Researcher: The target is an ACT domain-containing protein, ACR, from malvids.

Target sequence: MYAYFCCRVVIDNNACEDATVIQVDSVNKHGILLEVVQVLTDMNLTITKAYISFDGGWFMVVYNVVDNDGNKIRDKEVMDYIQSES

Starting minibinder: PSMEFEVDAKTGEVRLEIEADSGRRVIPVNIKGMSKAERRRLGERIRRIAAELDPELAPGAELVLATLVNLN

In silico complex, binder last:
């Protein structure tokens, strides 16, 4: 485990029964939050809830995300793409 | 400081909560039927409110604005 990671992305389909939970922990720079929104929009996904906390140049955000039908993301290729592009 | 927002896509209800050392704001709004221009103006108002509470919230306010504009 590297203590110096600048960004961590975790996708969790077990944390919420109605949505896919995506957690991002990162240094607060260069529009990283907006890049995640762009990726989700490009994949036709909708943010239904977000919590954002800032602490001394770092942020943590937890997104609740659903597909066009209002369901969790079940497509493994979609989840892999979100994680790789983050 | 922190921000939390929640959107009910069926009803268009949006609830935004902003917490900072200087204060706390809760902003409930319904966006159903709003044009993209109206949603952008709402987001700009939220940006001003967030900046008044804590300038560190600016990236969070941009996230809220982007989310509002991309909702259909």
């Amino acid at each position: 485990m590297y203590a110096y990671f600048c960004c961590r992305v975790v996708i969790d389909n077990n944390a919420c029964e109605d949505a896919t939970v995506i957690q991002v922990d990162s240094v607060n720079k260069h529009g990283i939050l907006l890049e995640v929104v762009q990726v989700l929009t490009d994949m036709n996904l909708t943010i239904t809830k977000a919590y954002i906390s800032f602490d001394g140049g770092w942020f943590m955000v937890v997104y609740n995300v659903v597909d066009n039908d209002g369901n969790k993301i079940r497509d493994k290729e979609v989840m892999d793409y979100i994680q790789s592009e983050s | 400081p922190s921000m939390e927002f929640e959107v009910d896509a069926k009803t268009g209800e949006v609830r935004l909560e902003i917490e900072a050392d200087s204060g706390r704001r809760v902003i409930p709004v319904n966006i159903k039927g709003m044009s993209k221009a109206e949603r952008r103006r709402l987001g700009e108002r939220i940006r001003r409110i967030a900046a008044e509470l804590d300038p560190e919230l600016a990236p969070g306010a941009e996230l809220v604005l982007a989310t509002l504009v991309n909702l259909n």

Modeller: Every structure here, and every gain, loss or unchanged result, is a computational estimate rather than a measurement.

Researcher: Does the binder swap Met3→Leu enhance binding to the target?

Modeller: No, predicted binding is unaltered. On the binder's first strand, either residue makes a backbone hydrogen bond with target Ile52. That bond needs no particular side chain, which may explain the tolerance. The starting design remains the current lead.

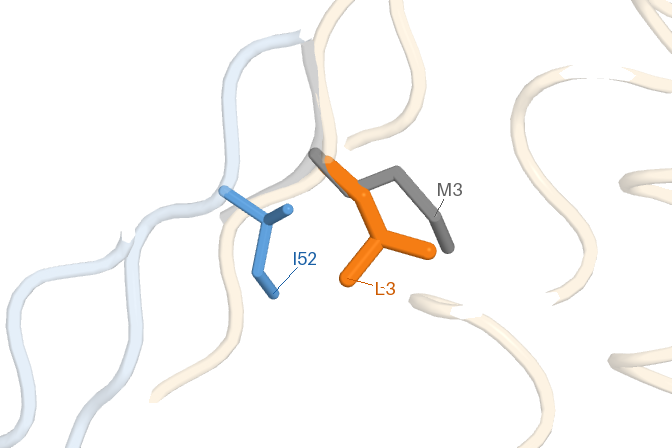
Met3→Leu beside target Ile52, with the old side chain gray, the new one orange and the target blue. In every panel, a dashed line is a polar contact in that particular model; the text follows the consensus of the predictions, so the two can differ.

Researcher: Does the Glu6→Asp/Ala66→Phe mutant lose affinity?

Modeller: No, modelled affinity is preserved. Asp6 rests against target Lys49 as glutamate does. On the binder's second helix, Ala66 only grazes target Leu34 and Val37, whereas phenylalanine covers both and reaches Gln38 and Thr41. The added contact brings no evident benefit, and neither swap is kept.

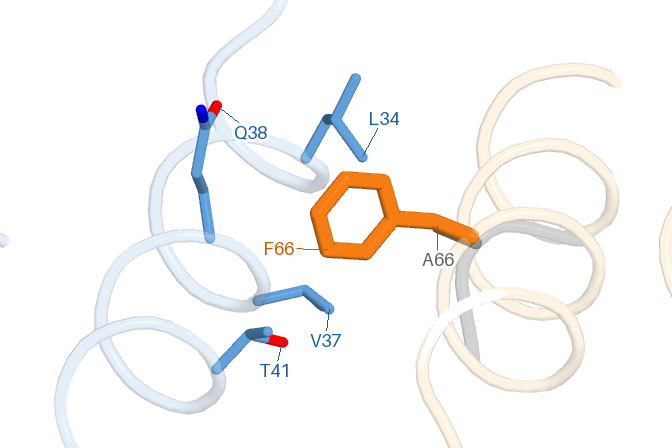
Ala66→Phe with target Leu34, Val37, Gln38 and Thr41.

Researcher: How does Glu4→Val affect recognition of the target?

Modeller: Predicted recognition looks essentially the same. This strand position keeps its contact with target Tyr51 but gives up a salt bridge to Lys49. Binder Glu6 pairs with that lysine instead, possibly compensating. The current lead stays.

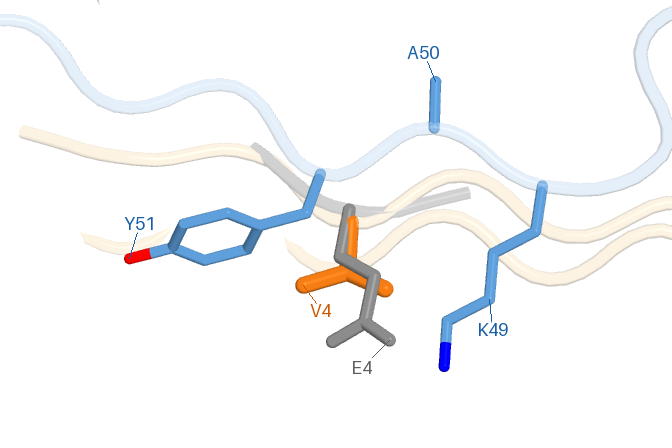
Glu4→Val with target Lys49, Ala50 and Tyr51.

Researcher: Does binding get worse or better with Glu4→Trp?

Modeller: Most likely neither, by prediction. Tryptophan lies against target Lys49 and Tyr51, as glutamate does, but cannot form the salt bridge. That charge pair appears dispensable, though the large ring offers no advantage and is not adopted.

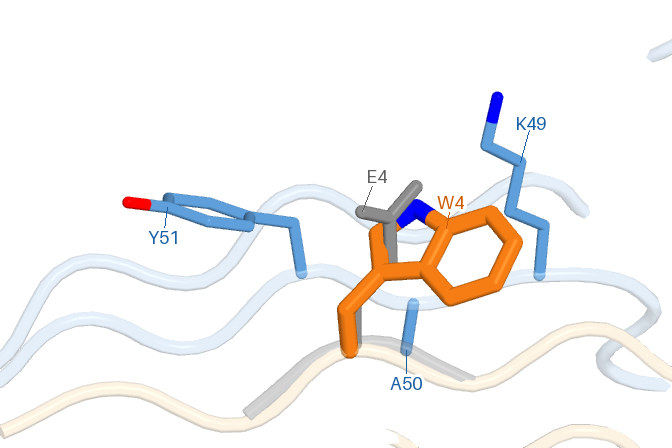
Glu4→Trp with target Lys49, Ala50 and Tyr51.

Researcher: True or false: relative to the current lead, Phe5→Trp/Asn70→Leu would favor binding.

Modeller: False; it is predicted to disfavor binding. Trp5 retains the backbone bond to target Ala50, but its larger ring contacts Ile52 instead of Ile47. On the helix, Leu70 nearly loses the contact asparagine has with target Thr41, and binder Leu63 leaves target Tyr63 while gaining Leu33 and Leu34. Either swap could be responsible, and both are dropped.

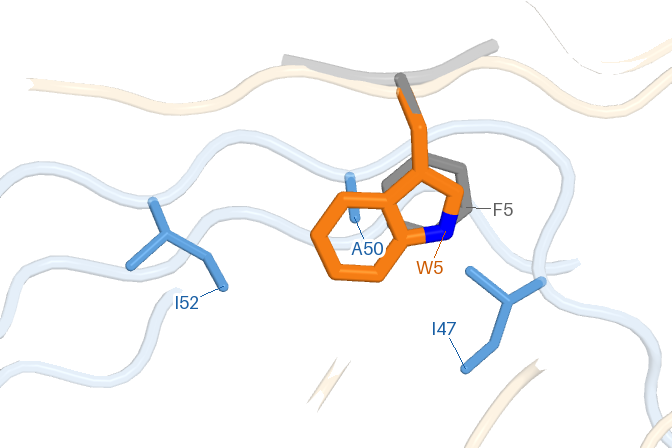
Phe5→Trp with target Ile47, Ala50 and Ile52.

Researcher: Does Glu6→Asp alone enhance binding?

Modeller: No, computed binding is unaltered. The shorter acid still meets target Lys49, and binder Val7 picks up contact with target Thr48. Side-chain length seems to matter little here, and Glu6 stays.

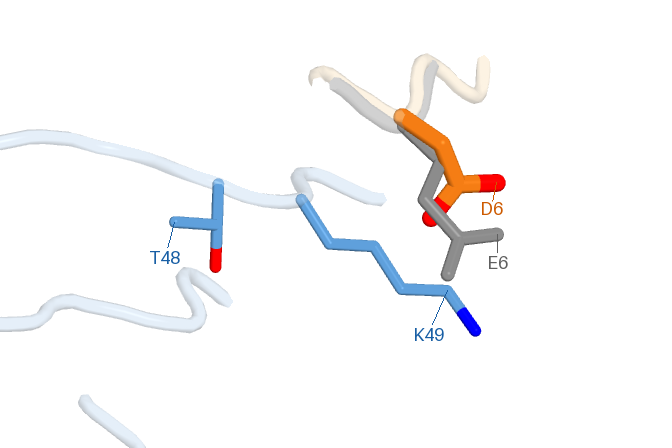
Glu6→Asp with target Thr48 and Lys49.

Researcher: Does Pro59→Tyr/Leu63→Ile lose affinity?

Modeller: No, affinity is expected to hold. Both sit on the second helix. Tyr59 keeps proline's contact with target Phe54 and adds Asn28 and His30. Ile63 keeps target Val37, Ile52 and Tyr63 and adds Leu33 and Val61, so it seems to suit this hydrophobic patch. The broader contacts still leave the current lead in place.

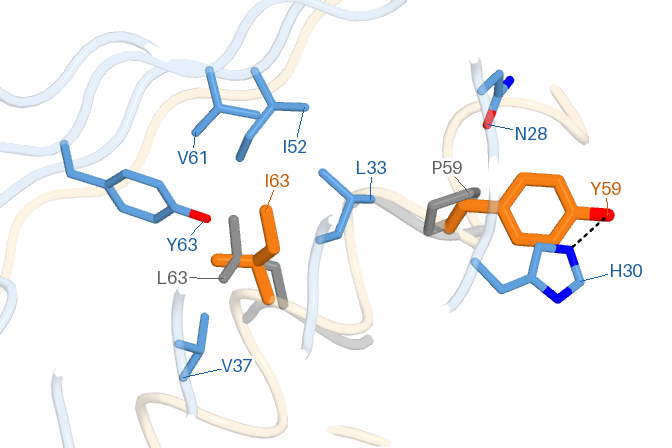
Pro59→Tyr/Leu63→Ile with target Asn28, His30, Leu33, Val37, Ile52, Val61 and Tyr63.

Researcher: What does Phe5→Asn/Leu63→Val do to recognition?

Modeller: Predicted recognition suffers greatly, and the binder shifts position. Asn5 has no stable target contact, losing both the packing against Ile47 and Ala50 and the backbone bond to Ala50. The shorter Val63 touches target Leu33 in place of Val37, Ile52 and Tyr63. Removing hydrophobic bulk from strand and helix together probably undermines the interface, though the blame cannot be divided. Neither swap survives.

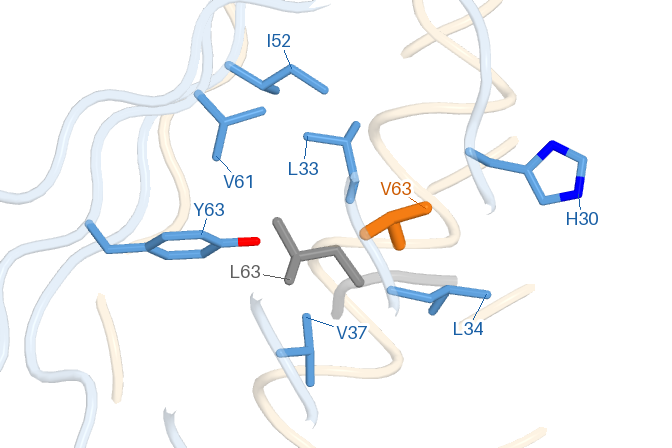
Leu63→Val with target residues including Leu33, Val37, Ile52 and Tyr63.

Researcher: Is binding worse or better with Glu4→Ile/Phe5→Leu?

Modeller: Most likely neither, in the model. Ile4 stays against target Tyr51 while binder Glu6 takes over the salt bridge to target Lys49. Leu5 loses the ring's packing but preserves the backbone bond to target Ala50, and binder Met3 and Val7 gain contacts. An aromatic ring thus seems optional in this combination. The current lead is unchanged.

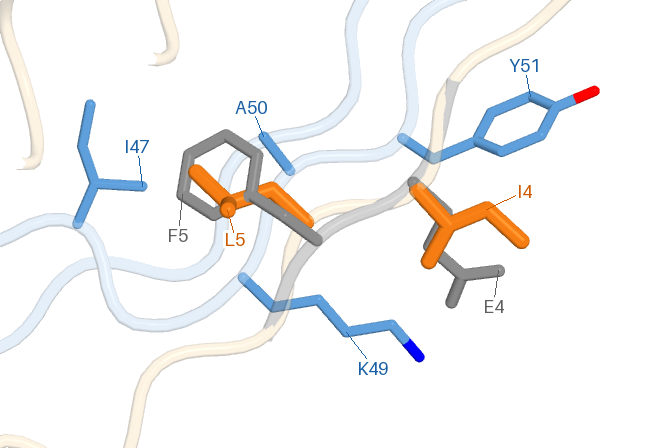
Glu4→Ile/Phe5→Leu with target Ile47, Lys49, Ala50 and Tyr51.

Researcher: True or false: Glu4→Asp/Pro59→Tyr would favor binding.

Modeller: False; predicted binding is unaffected. Asp4 touches target Tyr51 but no longer reaches Lys49, while Tyr59 adds target Asn28 to the existing Phe54 contact. Tyrosine again extends the helix's reach without a net gain for the mutant, and neither swap is kept.

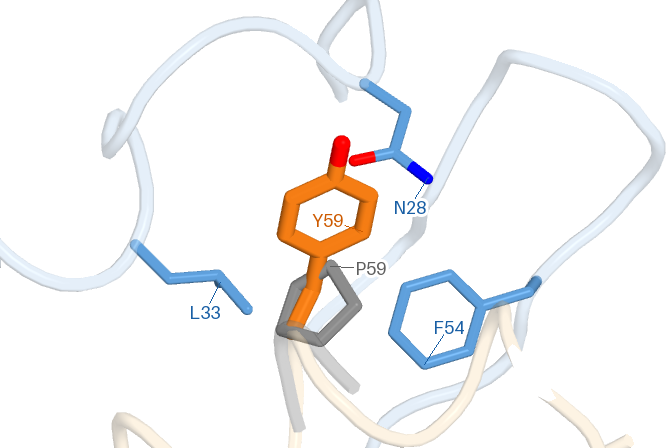
Pro59→Tyr with target Asn28, Leu33 and Phe54.

Researcher: Does Glu62→Gln/Asn70→Phe enhance binding?

Modeller: No, modelled binding is unaltered. On the helix, uncharged Gln62 settles against target Leu34, which glutamate only brushes. Phe70 meets target Thr41 as asparagine does, suggesting this contact does not require a polar partner. The starting design is still the current lead.

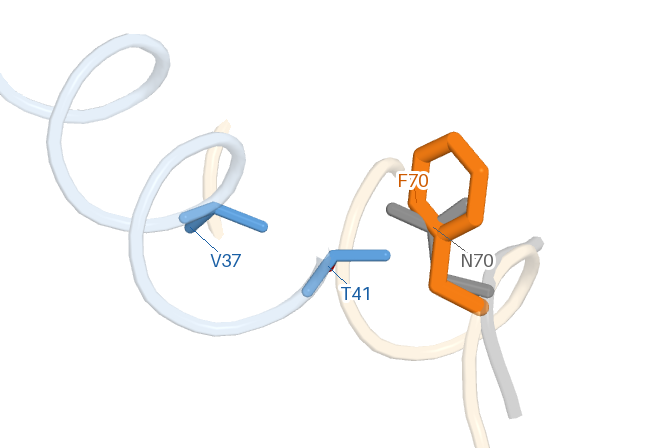
Asn70→Phe with target Val37 and Thr41.

Researcher: Does Gly60→Pro lose affinity?

Modeller: No, it gains predicted affinity and becomes the current lead. Glycine, on the second helix, scarcely reaches target Leu33 and Phe54, whereas proline's nonpolar ring fits against target Phe54 and Phe59. The binder also moves: its Met3 takes over from Pro1 the backbone bond to target Phe54, Ser2 leaves target Tyr51 for Asp55, and Glu4 hydrogen-bonds to that tyrosine. Both the new packing and the shifted strand pairing may contribute.

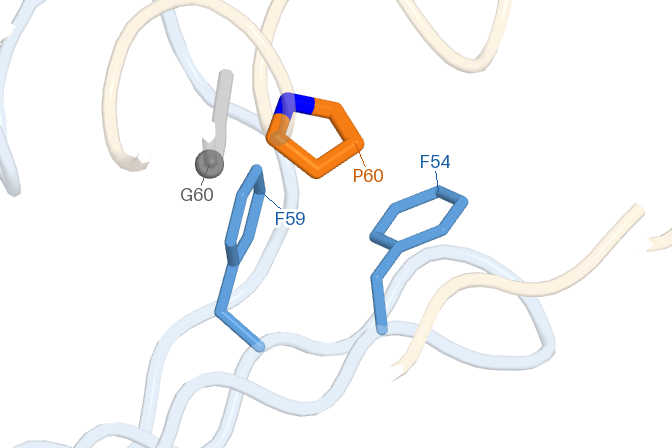
Gly60→Pro with target Phe54 and Phe59.

Researcher: With Pro60 in place, how does Pro59→Glu affect recognition?

Modeller: Recognition suffers in the prediction. Binder Pro59 hardly contacts target Phe59, while glutamate hydrogen-bonds to the backbone of target Gly31 and Ile32 and leans on Leu33. However, the binder moves again, and its Pro1 reclaims the bond to target Phe54. Losing the newer strand pairing may outweigh the added bonds, so the current lead stays.

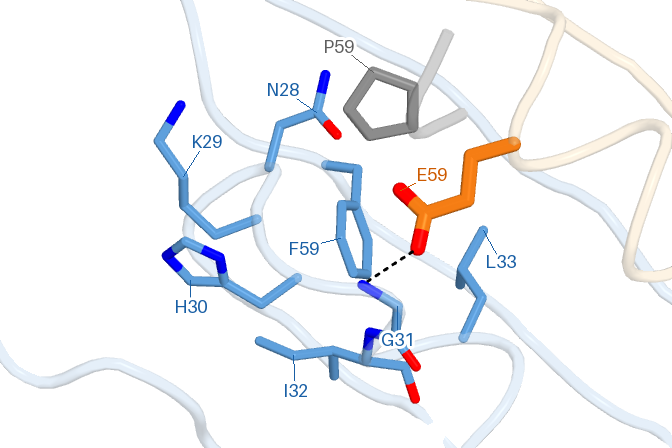
Pro59→Glu with target Asn28 through Leu33, and Phe59.

Researcher: Does binding get worse or better with Glu4→Arg/Pro59→Glu?

Modeller: Better, most likely, and on that prediction both swaps join Pro60 in the current lead. Arg4 lies against target Ser53, replacing glutamate's contacts with Tyr51. Glu59, in place of the loosely engaged proline, now touches and hydrogen-bonds to target His30. Binder Lys10 gains a salt bridge to target Asp18, and binder Asn70 bonds to the backbone of target Leu45 and Ile47. Since Glu59 alone is unfavorable, Arg4 seems to make the difference, though whether it would help alone is unknown.

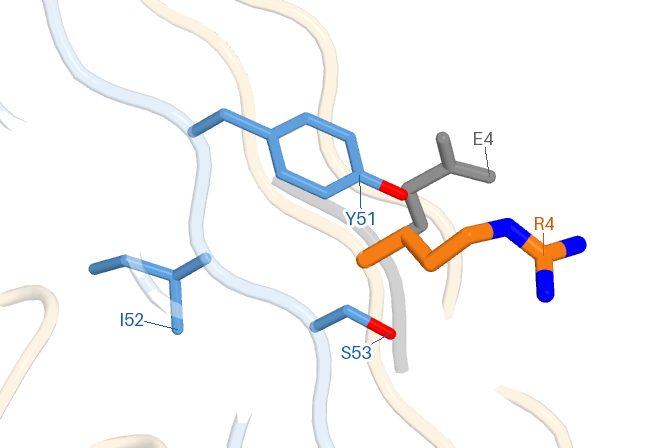
Glu4→Arg with target Tyr51, Ile52 and Ser53.

Researcher: True or false: Pro1→Glu/Leu71→Ile would favor binding over the current lead.

Modeller: False; computed binding is unaffected. At the binder's tip, where proline only skims the target, Glu1 contacts target Phe54 and forms a backbone bond with Gly56. In the tail, Ile71 keeps target Ile47 and adds Thr48. Losses elsewhere, including binder Lys10's salt bridge, may offset these gains. Neither swap is adopted.

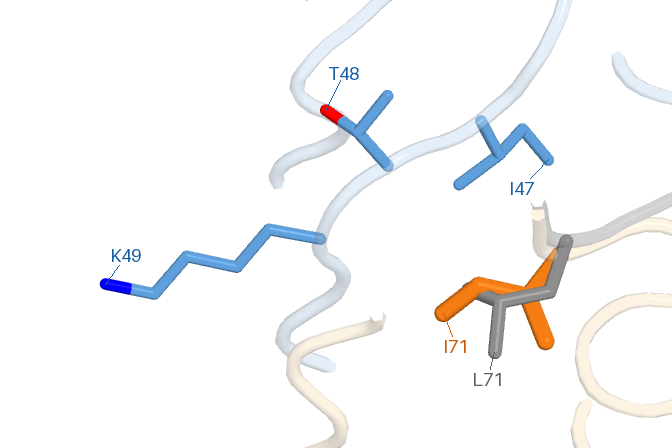
Leu71→Ile with target Ile47, Thr48 and Lys49.

Researcher: Does Ser2→Lys/Ala9→Asn enhance binding?

Modeller: No, predicted binding is unaltered. Lys2 touches target Asp55 as serine does, with no salt bridge despite the opposite charges. In the loop, Asn9 preserves alanine's packing and backbone bond with target Thr48. Binder Asn72 loses its backbone bond to target Ile47 at no apparent cost, and the current lead stands.

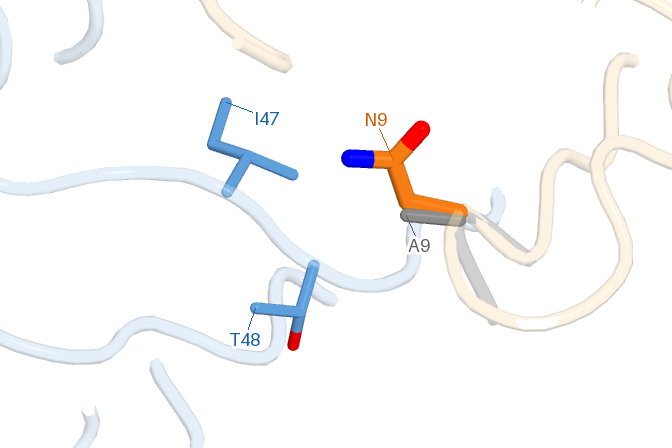
Ala9→Asn with target Ile47 and Thr48.

Researcher: Does Leu57→Gln lose affinity?

Modeller: Yes, predicted affinity falls sharply, so Leu57 stays. Both side chains reach from the helix to target Phe54, but a polar amide is probably a poor substitute for leucine against an aromatic ring. Nearby, binder Glu56 loses target Phe54, and binder Pro60 exchanges target Phe59 for Leu33, suggesting that leucine helps organize this patch.

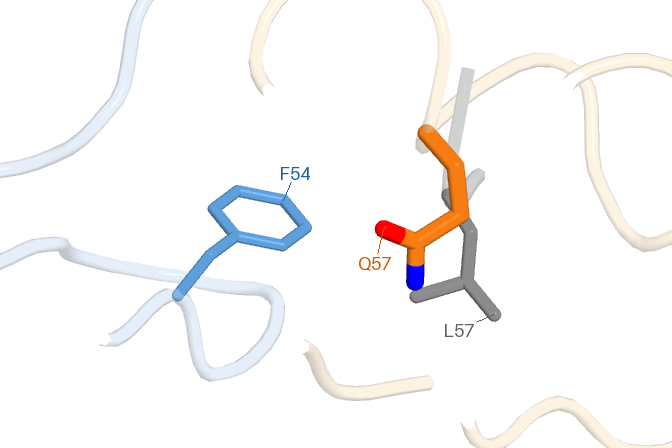
Leu57→Gln with target Phe54.

Researcher: What is the effect of Pro1→Val/Ala9→Leu on recognition?

Modeller: Modelled recognition suffers. Val1 gains a backbone bond to target Gly56 and Leu9 keeps alanine's contacts with target Thr48, so the local contacts do not explain it. Farther away, binder Lys10, Ala66 and Asn70 lose their links to target Asp18, Val37 and Leu45, respectively, which may contribute. Both swaps are dropped.

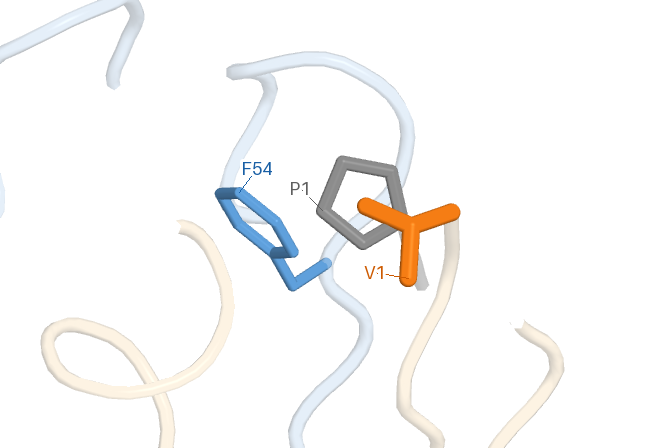
Pro1→Val with target Phe54.

Researcher: Is binding worse or better with Glu6→Tyr?

Modeller: Most likely neither, as computed. Tyrosine rests on target Lys49, whereas glutamate in the current lead rests on Tyr51. Binder Lys10 again loses its salt bridge without a penalty, suggesting that pair contributes little. Glu6 stays.

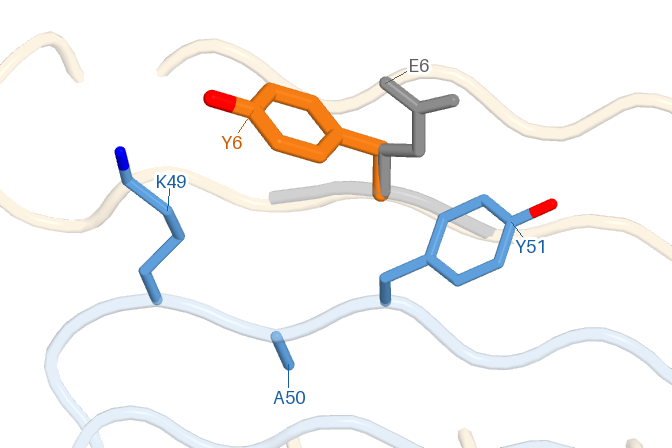
Glu6→Tyr with target Lys49, Ala50 and Tyr51.

Researcher: Which design is best overall?

Modeller: The Glu4→Arg/Pro59→Glu/Gly60→Pro mutant, which has a confidently modelled interface and is predicted to bind far better than the start.

Its sequence: PSMRFEVDAKTGEVRLEIEADSGRRVIPVNIKGMSKAERRRLGERIRRIAAELDPELAEPAELVLATLVNLN

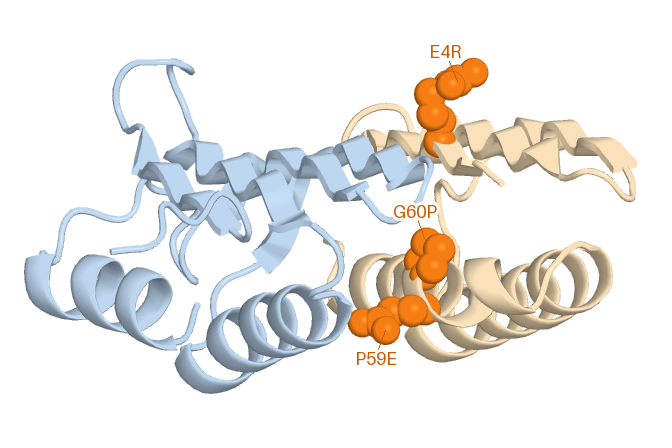
The final complex, with the target pale blue, the binder pale orange and the side chains changed from the start as orange spheres.

Researcher: What does this target want from a binder?

Modeller: The predictions favor a strand paired with the target's strand, beside a helix covering its hydrophobic surface. Binder Met3, Phe5, Val7 and Ala9 make backbone bonds to target Phe54, Ile52, Ala50 and Thr48, respectively. On the helix, they favor nonpolar Leu57 and Pro60 against target Phe54, with the proline also meeting target Phe59, and a sizeable aliphatic residue at binder position 63 against target Leu33, Ile52 and Phe59.

Polar side chains complete the modelled interface: binder Thr67 bonds to target Tyr63, and binder Asn70 to target Thr41 and the backbone of Leu45 and Ile47. Binder Glu59, facing target His30, is favored alongside Arg4 but not without it. Binder positions 4 and 6 tolerate varied side chains, and extra contact alone often brings nothing.

The predictions argue most strongly against glutamine at binder position 57 and against stripping hydrophobic bulk from positions 5 and 63 together. They also disfavor the pairs Phe5→Trp/Asn70→Leu and Pro1→Val/Ala9→Leu.